Side-chain preferences of a nanobody designed against ribosomal protein S17e

A tyrosine at the end of a helix was the most distinctive residue of the site examined on the archaeal 30S ribosomal protein S17e. With an adjacent phenylalanine and a nearby isoleucine, it formed a hydrophobic patch bordered by glutamates and lysines. All structures and binding outcomes described here were computed, and none was measured in an experiment.

Target sequence: MGNIRIKQIKKTARALVEIAENEMSPEFEKNKDVASKYFEFSSKKQCNLVVGYATHLKNAKKRREDKELETRVVIK

Starting nanobody (VHH) sequence: QVQLVESGGGLVQPGGSLRLSCAASGFTSNVRLTYWVRQAPGKGPEWLSHMIVVVDHPKYTDSVKGRFTISRDNAKNTLYLQMNSLKPDDTAVYYCVAEVRRSGRLDYWGQGTQVTVSS

Modelled complex:
């Protein structure tokens, strides 16, 4: 097996979050099932890397949105 | 509006091959997912394969994996389905579908193309 390219992993994870936005959760294991509906992974390692990064993106997006909402309420 | 036109269907013997084409036109820049669905007489629709457009990533249902290949020509906005080792059970109307992401899911369907696998 050749080296897994980090840029391709990140691109795939971003696509997963975009296309499966309403199905993703904060939980890595649940997101593996979601990812398998959309992507055919060539290895378990590739799947774990993509899903791990996608879960990170989802959680980081939610944290930013929560902070923005909190800030908006305080200002008003 | 996205318009989808399928072609390439026909009559073929068991074990034969066909290549279906789906030409997309209109406002295709919003298409995120394209896929093939078939419907045999008296049965519900069956999802076969899809292509995630932004990353050119295919996925297949188990019944066609290894026999069918989905591909896309981005310059021509054309989706293909190469069908090999065809079986009588593959007889159906084959539809191309495009999913667009906006403030709701919108699915655009072609008119379908008939594939008949018979001796």
């Amino acid at each position: 097996m050749g080296n897994i390219r980090i840029k391709q992993i990140k691109k795939t994870a971003r696509a997963l979050v975009e296309i499966a936005e309403n199905e993703m959760s904060p939980e890595f294991e649940k997101n593996k099932d979601v990812a398998s509906k959309y992507f055919e992974f060539s290895s378990k390692k590739q799947c774990n890397l993509v899903v791990g990064y996608a879960t990170h993106l989802k959680n980081a997006k939610k944290r930013r949105e929560d902070k923005e909402l909190e800030t908006r309420v305080v200002i008003k | 509006q996205v318009q989808l036109v399928e072609s390439g269907g026909g009559l073929v013997q068991p074990g034969g091959s066909l290549r279906l084409s789906c030409a997309a036109s209109g406002f295709t820049s919003n298409v995120r997912l394209t896929y093939w669905v078939r419907q045999a007489p008296g049965k519900g629709p069956e999802w076969l394969s899809h292509m995630i457009v932004v990353v050119d990533h295919p996925k297949y249902t188990d019944s066609v994996k290894g026999r069918f290949t989905i591909s896309r020509d981005n310059a021509k906005n054309t989706l293909y389905l190469q069908m090999n080792s065809l079986k009588p059970d593959d007889t159906a109307v084959y539809y191309c579908v495009a999913e667009v992401r906006r403030s709701g899911r919108l699915d655009y369907w072609g008119q379908g193309t008939q594939v008949t696998v018979s001796s």

Residues were numbered sequentially along each chain, not by an antibody scheme. In the starting model, CDR2 of the binder supplied most of the interface, reaching from target K11 and A15 to the segment from S36 to E40. Binder H50 lay against the tyrosine, Y38, and hydrogen-bonded to its backbone, while framework K65 formed a salt bridge with target E40. Each round mutated the working design, the best found up to that point, and was judged against it.

Round 1 combined R32L in CDR1 with V54A in CDR2. R32 had only grazed target E18 and I19, and V54 had rested on target A15. The modelled interface improved, and both mutations were kept. L32 now packed against E18 and I19, whereas A54 made only faint contact with target K11 and A15. Leucine plausibly suited this partly nonpolar helix face better than arginine, although neither mutation was tested alone.

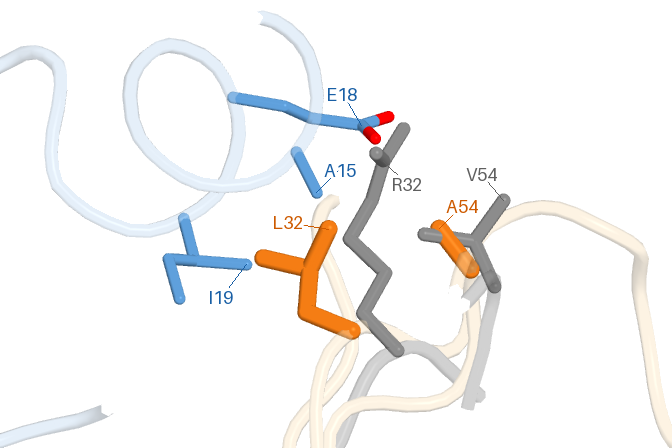
R32L and V54A beside target A15, E18 and I19, with old side chains in gray, new ones in orange and target residues in blue. Throughout, dashed lines are the polar contacts of just the one model drawn; some don't hold up in repeat predictions, and the text doesn't count them.

Round 2 paired A54V with K59R, both in CDR2. A54 had lightly touched target K11 and A15, and K59 had donated a hydrogen bond to the backbone of target S36. Predicted binding was far weaker, and the pair was dropped. No reliable binding pose emerged. Since the starting design had accommodated V54, suspicion fell on the arginine, whose broad guanidinium group may not have fitted where the lysine did.

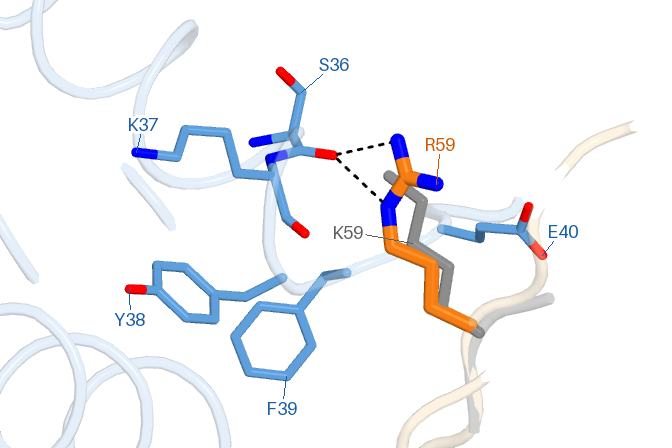
K59R alongside the target segment from S36 to E40.

In round 3, K59R was accompanied by R101D in CDR3. K59 had bonded to the target S36 backbone, while R101 had hydrogen-bonded to the backbone of target E18 and formed a salt bridge with E21. Predicted affinity fell steeply, leaving the working design unchanged. The variant could not be placed with confidence. Aspartate would be expected to repel E21, but K59R, shared with the previous round, could also have been responsible.

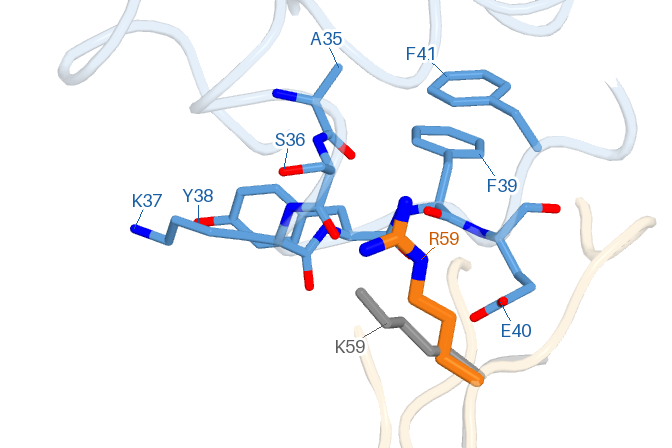
K59R overlaid on the earlier pose, near target S36, K37, Y38 and E40.

Round 4 introduced L33I in CDR1 and R105K in CDR3. L33 had leaned on target Y38, and R105 had hydrogen-bonded to the backbone of target I19. The pair was predicted to be helpful and entered the working design. I33 contacted both I19 and Y38, and K105 formed a salt bridge with target E23. Either the fuller coverage of the hydrophobic patch or the new charge pair could have produced the gain.

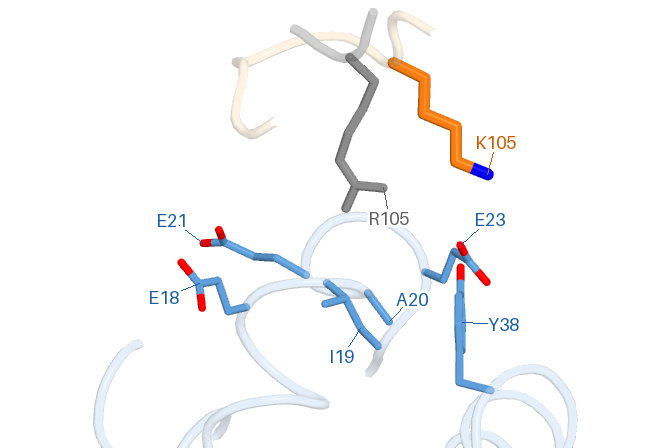
R105K with target I19, E21, E23 and Y38.

Round 5 tested V55Y, at a CDR2 position where valine had sat against target K11 and A15. The modelled interface deteriorated severely, so valine stayed. No dependable pose was found, suggesting that the space against this helix was too tight for an aromatic ring.

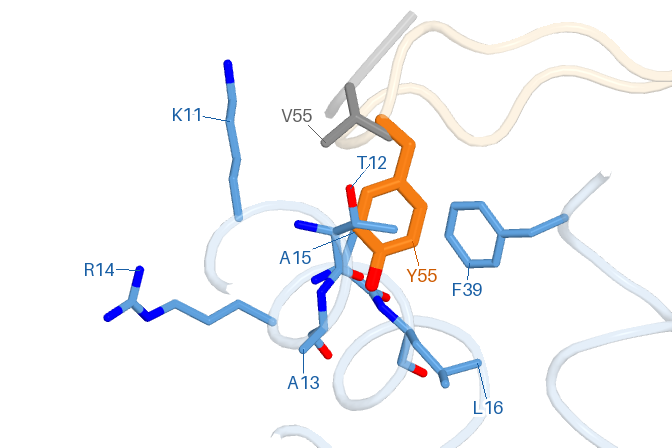
V55Y superimposed on the earlier pose, by target K11, T12 and A15.

Round 6 made two CDR1 mutations, L32G and I33L. L32 had covered target E18 and I19, and I33 had spanned target I19 and Y38. Together they were predicted to be very harmful, and neither was retained. The binding geometry became uncertain. Because earlier designs had accommodated L33, glycine seemed the likelier cause, as it removed a nonpolar side chain and could have loosened the loop.

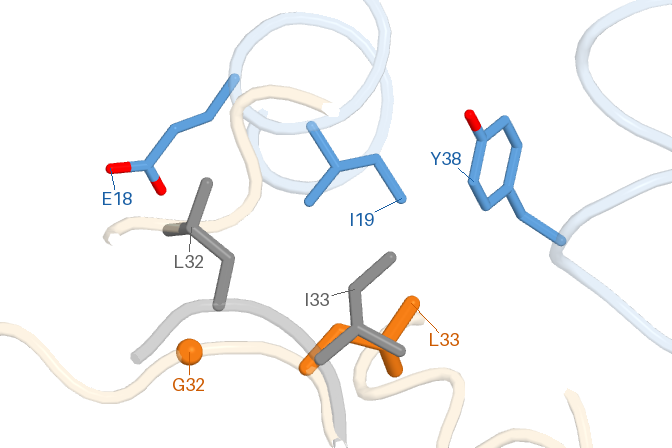
L32G and I33L on the earlier pose, with target E18, I19 and Y38.

Round 7 brought N30R to CDR1, where the asparagine had made no lasting contact with the target. Predicted affinity rose, and the mutation was carried forward. R30 formed a salt bridge with target E18, its long, positive side chain apparently reaching a carboxylate that the short, neutral asparagine had left unused.

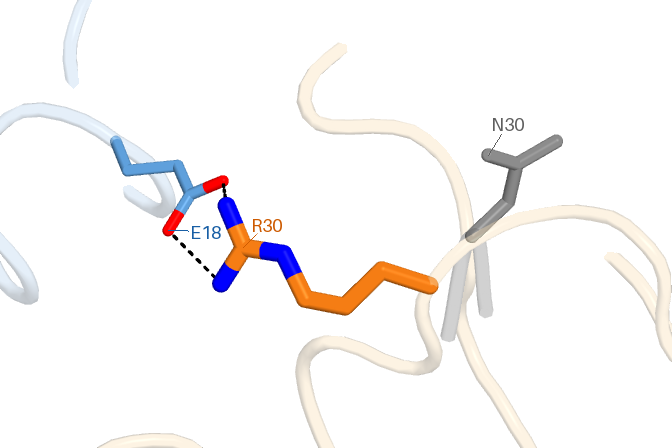
N30R and target E18.

Round 8 examined I52P in CDR2. The isoleucine had nestled among target I19, Y38 and F39. With proline, predicted binding was much weaker, and I52 was retained. The model offered no trustworthy arrangement of the complex. Proline probably filled the hydrophobic patch poorly and may also have distorted the CDR2 backbone.

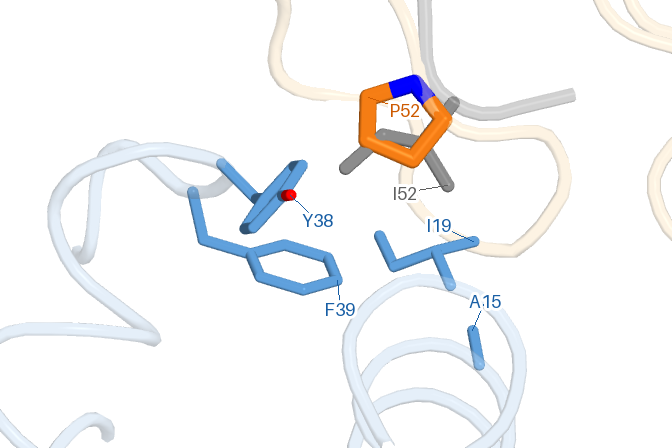
I52P placed on the earlier pose, among target A15, I19, Y38 and F39.

Round 9 joined I33V in CDR1 to H57Y in CDR2. I33 had contacted target I19 and Y38, while H57 had lain along target F39 and E40 and hydrogen-bonded to the E40 backbone. The modelled interface deteriorated, and the variant was set aside. V33 reached I19 but no longer Y38. Y57 preserved the F39 contact and the hydrogen bond but ceased to pack against E40. Either loss of packing might have accounted for the decline.

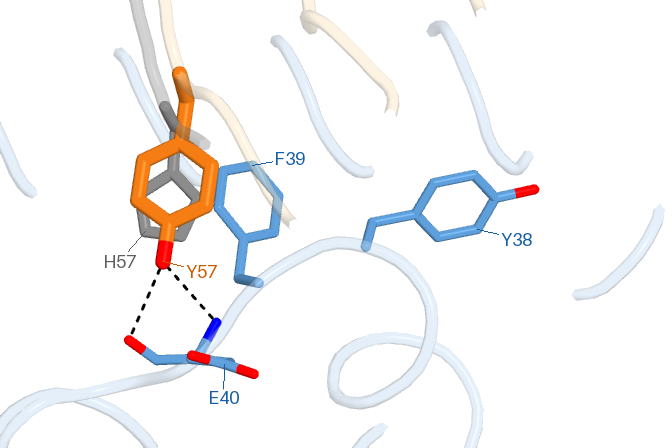
H57Y next to target Y38, F39 and E40.

Round 10 combined I33L with S103T in CDR3. I33 had rested on target I19 and Y38, whereas S103 had no consistent partner. Predicted affinity was essentially unchanged, and the working design stood. L33 merely brushed I19 and Y38, and T103 remained unengaged. Binder R102, however, gained a salt bridge with target E23 and hydrogen bonds to Y38 and the I19 backbone, which may have offset the looser packing.

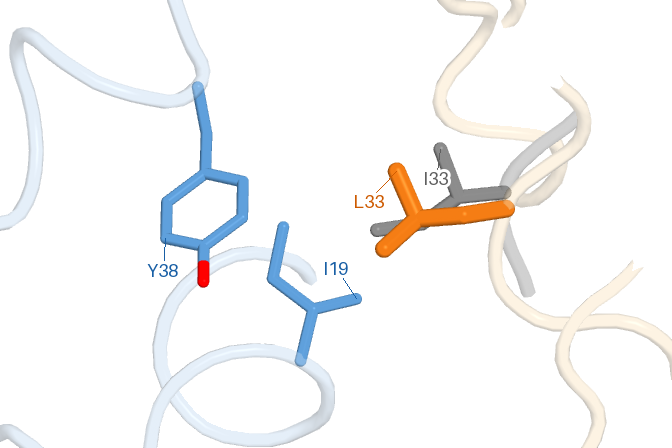
I33L facing target I19 and Y38.

Round 11 replaced two arginines, through R30S in CDR1 and R102T in CDR3. R30 had paired with target E18, while R102 had no persistent target contact in the working design. A large fall in predicted affinity followed, and both arginines were kept. Neither S30 nor T102 engaged the target steadily, and the binder shifted position. Losing the E18 salt bridge probably contributed, though its effect could not be separated from that of R102T.

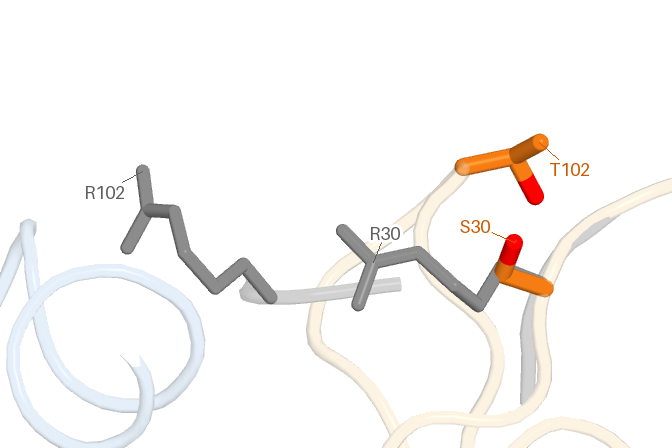
R30S and R102T, with the previous binder overlaid on the new pose and no target residue near enough to draw.

Round 12 altered CDR2 with I52N and A54S. I52 had packed against target I19, Y38 and F39, and A54 had skimmed target K11 and A15. The combination was predicted to be strongly harmful and was discarded. No convincing pose remained. A polar amide would be a poor match for the hydrophobic patch, a reading consistent with the sensitivity of position 52 to proline, although the serine may have contributed.

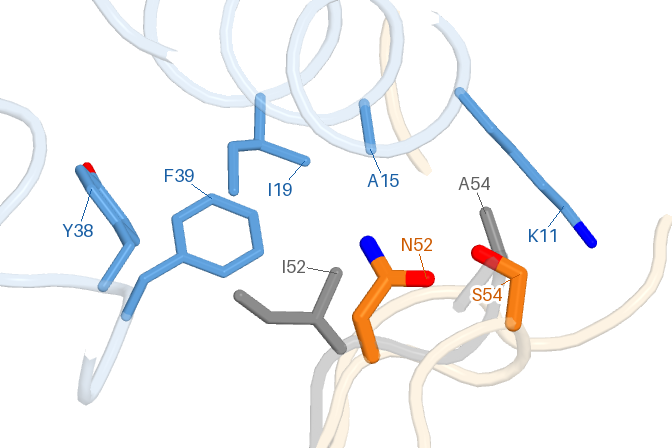
I52N and A54S mapped onto the earlier pose, with target K11, A15, I19, Y38 and F39.

Round 13 applied R102P to the CDR3 arginine that lacked a regular target partner. Predicted binding was weaker, and proline was not adopted. Yet P102 packed against target E21, and binder S103 gained a backbone-to-backbone hydrogen bond with target I19. These added contacts did not explain the result; the loss of positive charge near the target's glutamates was one possibility.

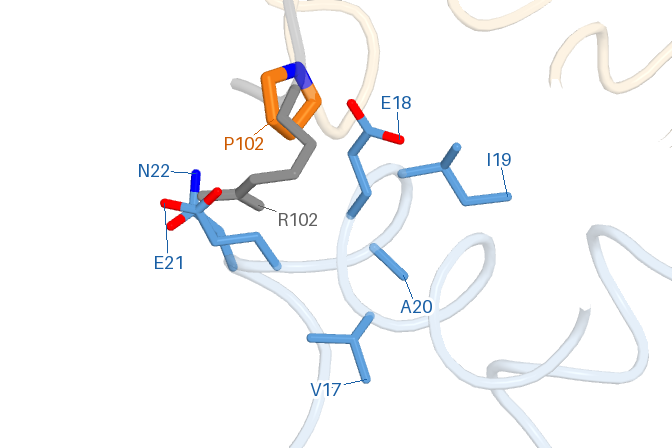
R102P beside the target stretch from V17 to N22.

Round 14 tried H57L in CDR2, where histidine had contacted target F39 and E40 and bonded to the E40 backbone. Predicted affinity fell, so histidine remained. L57 held only the F39 contact, and binder I33 lost its packing on target I19. Leucine's side chain could not form a hydrogen bond, and tyrosine had earlier kept the bond without the E40 packing, so histidine's advantage may have lain in providing both.

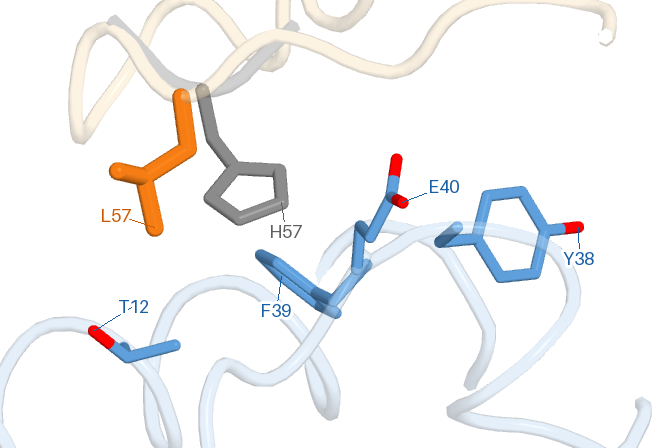
H57L with target T12, Y38, F39 and E40.

Round 15 coupled I33P in CDR1 with R102N in CDR3. I33 had bridged target I19 and Y38, and R102 had made no stable contact. The modelled interface deteriorated sharply, and neither mutation was taken forward. The binder's position could not be established. Proline may have disrupted both the shape of CDR1 and its packing, but R102N could have shared the responsibility.

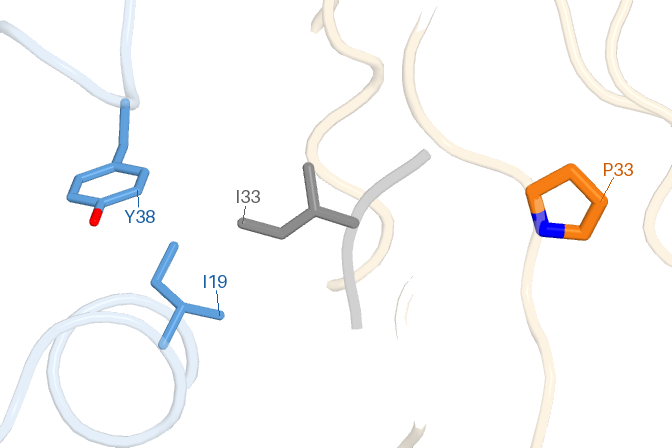
I33P laid over the earlier pose, near target I19 and Y38.

Round 16 isolated R102N, again replacing an arginine without a settled target contact. The mutation was predicted to be harmful, though less so than the preceding pair, and was rejected. N102 was likewise unengaged, but the salt bridge between binder R30 and target E18 disappeared. R102 may therefore have acted indirectly, through charge or loop conformation, and the milder outcome implied that I33P had added to the previous loss.

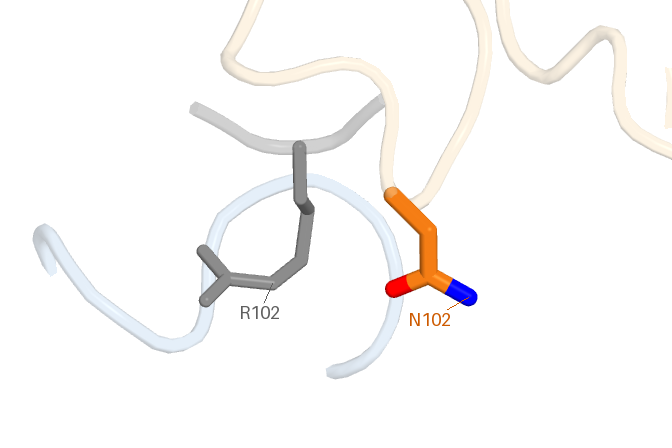
R102N, with the previous binder superimposed on the new pose and no target residue within drawing range.

The best design was the one reached in round 7, carrying N30R, R32L, L33I, V54A and R105K. Its predicted binding was far stronger than that of the starting nanobody, although the interface was modelled with only moderate confidence.

Final nanobody sequence: QVQLVESGGGLVQPGGSLRLSCAASGFTSRVLITYWVRQAPGKGPEWLSHMIVAVDHPKYTDSVKGRFTISRDNAKNTLYLQMNSLKPDDTAVYYCVAEVRRSGKLDYWGQGTQVTVSS

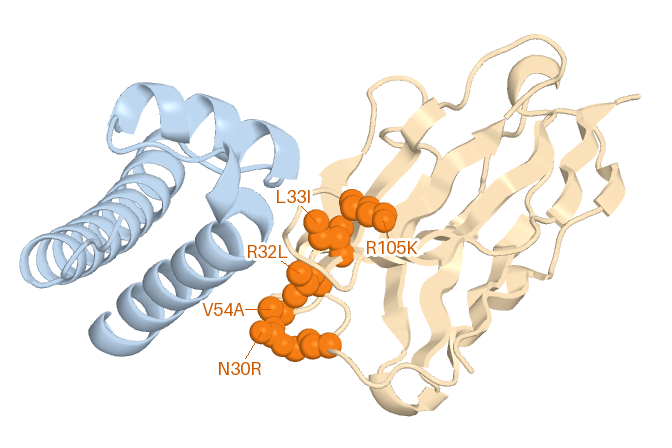
The final complex, with the target in pale blue, the binder in pale orange and side chains that differ from the start as orange spheres.

Overall, the predictions favored a binder that covered target I19, Y38 and F39 with branched aliphatic side chains, namely L32, I33 and I52, with leucine tolerated at position 33 alongside S103T. Near target K11 and A15 they favored compact residues, as in A54 and V55. Binder H50, H57 and K59 supplied hydrogen bonds to the target backbone between S36 and E40, while R30 and K65 paired with target E18 and E40, respectively, although H50 and K65 were never varied. Arginine was also preferred at position 102 despite its lack of a steady contact.

Single mutations indicated that proline at binder position 52, tyrosine at 55, leucine at 57 and proline or asparagine at 102 were best avoided. The case against serine at 30, glycine at 32, proline at 33, asparagine at 52, arginine at 59 and aspartate at 101 rested on paired mutations and was less certain. The favored surface was thus a closely fitted nonpolar centre, flanked by hydrogen bonds to the target backbone and by positive side chains facing its glutamates.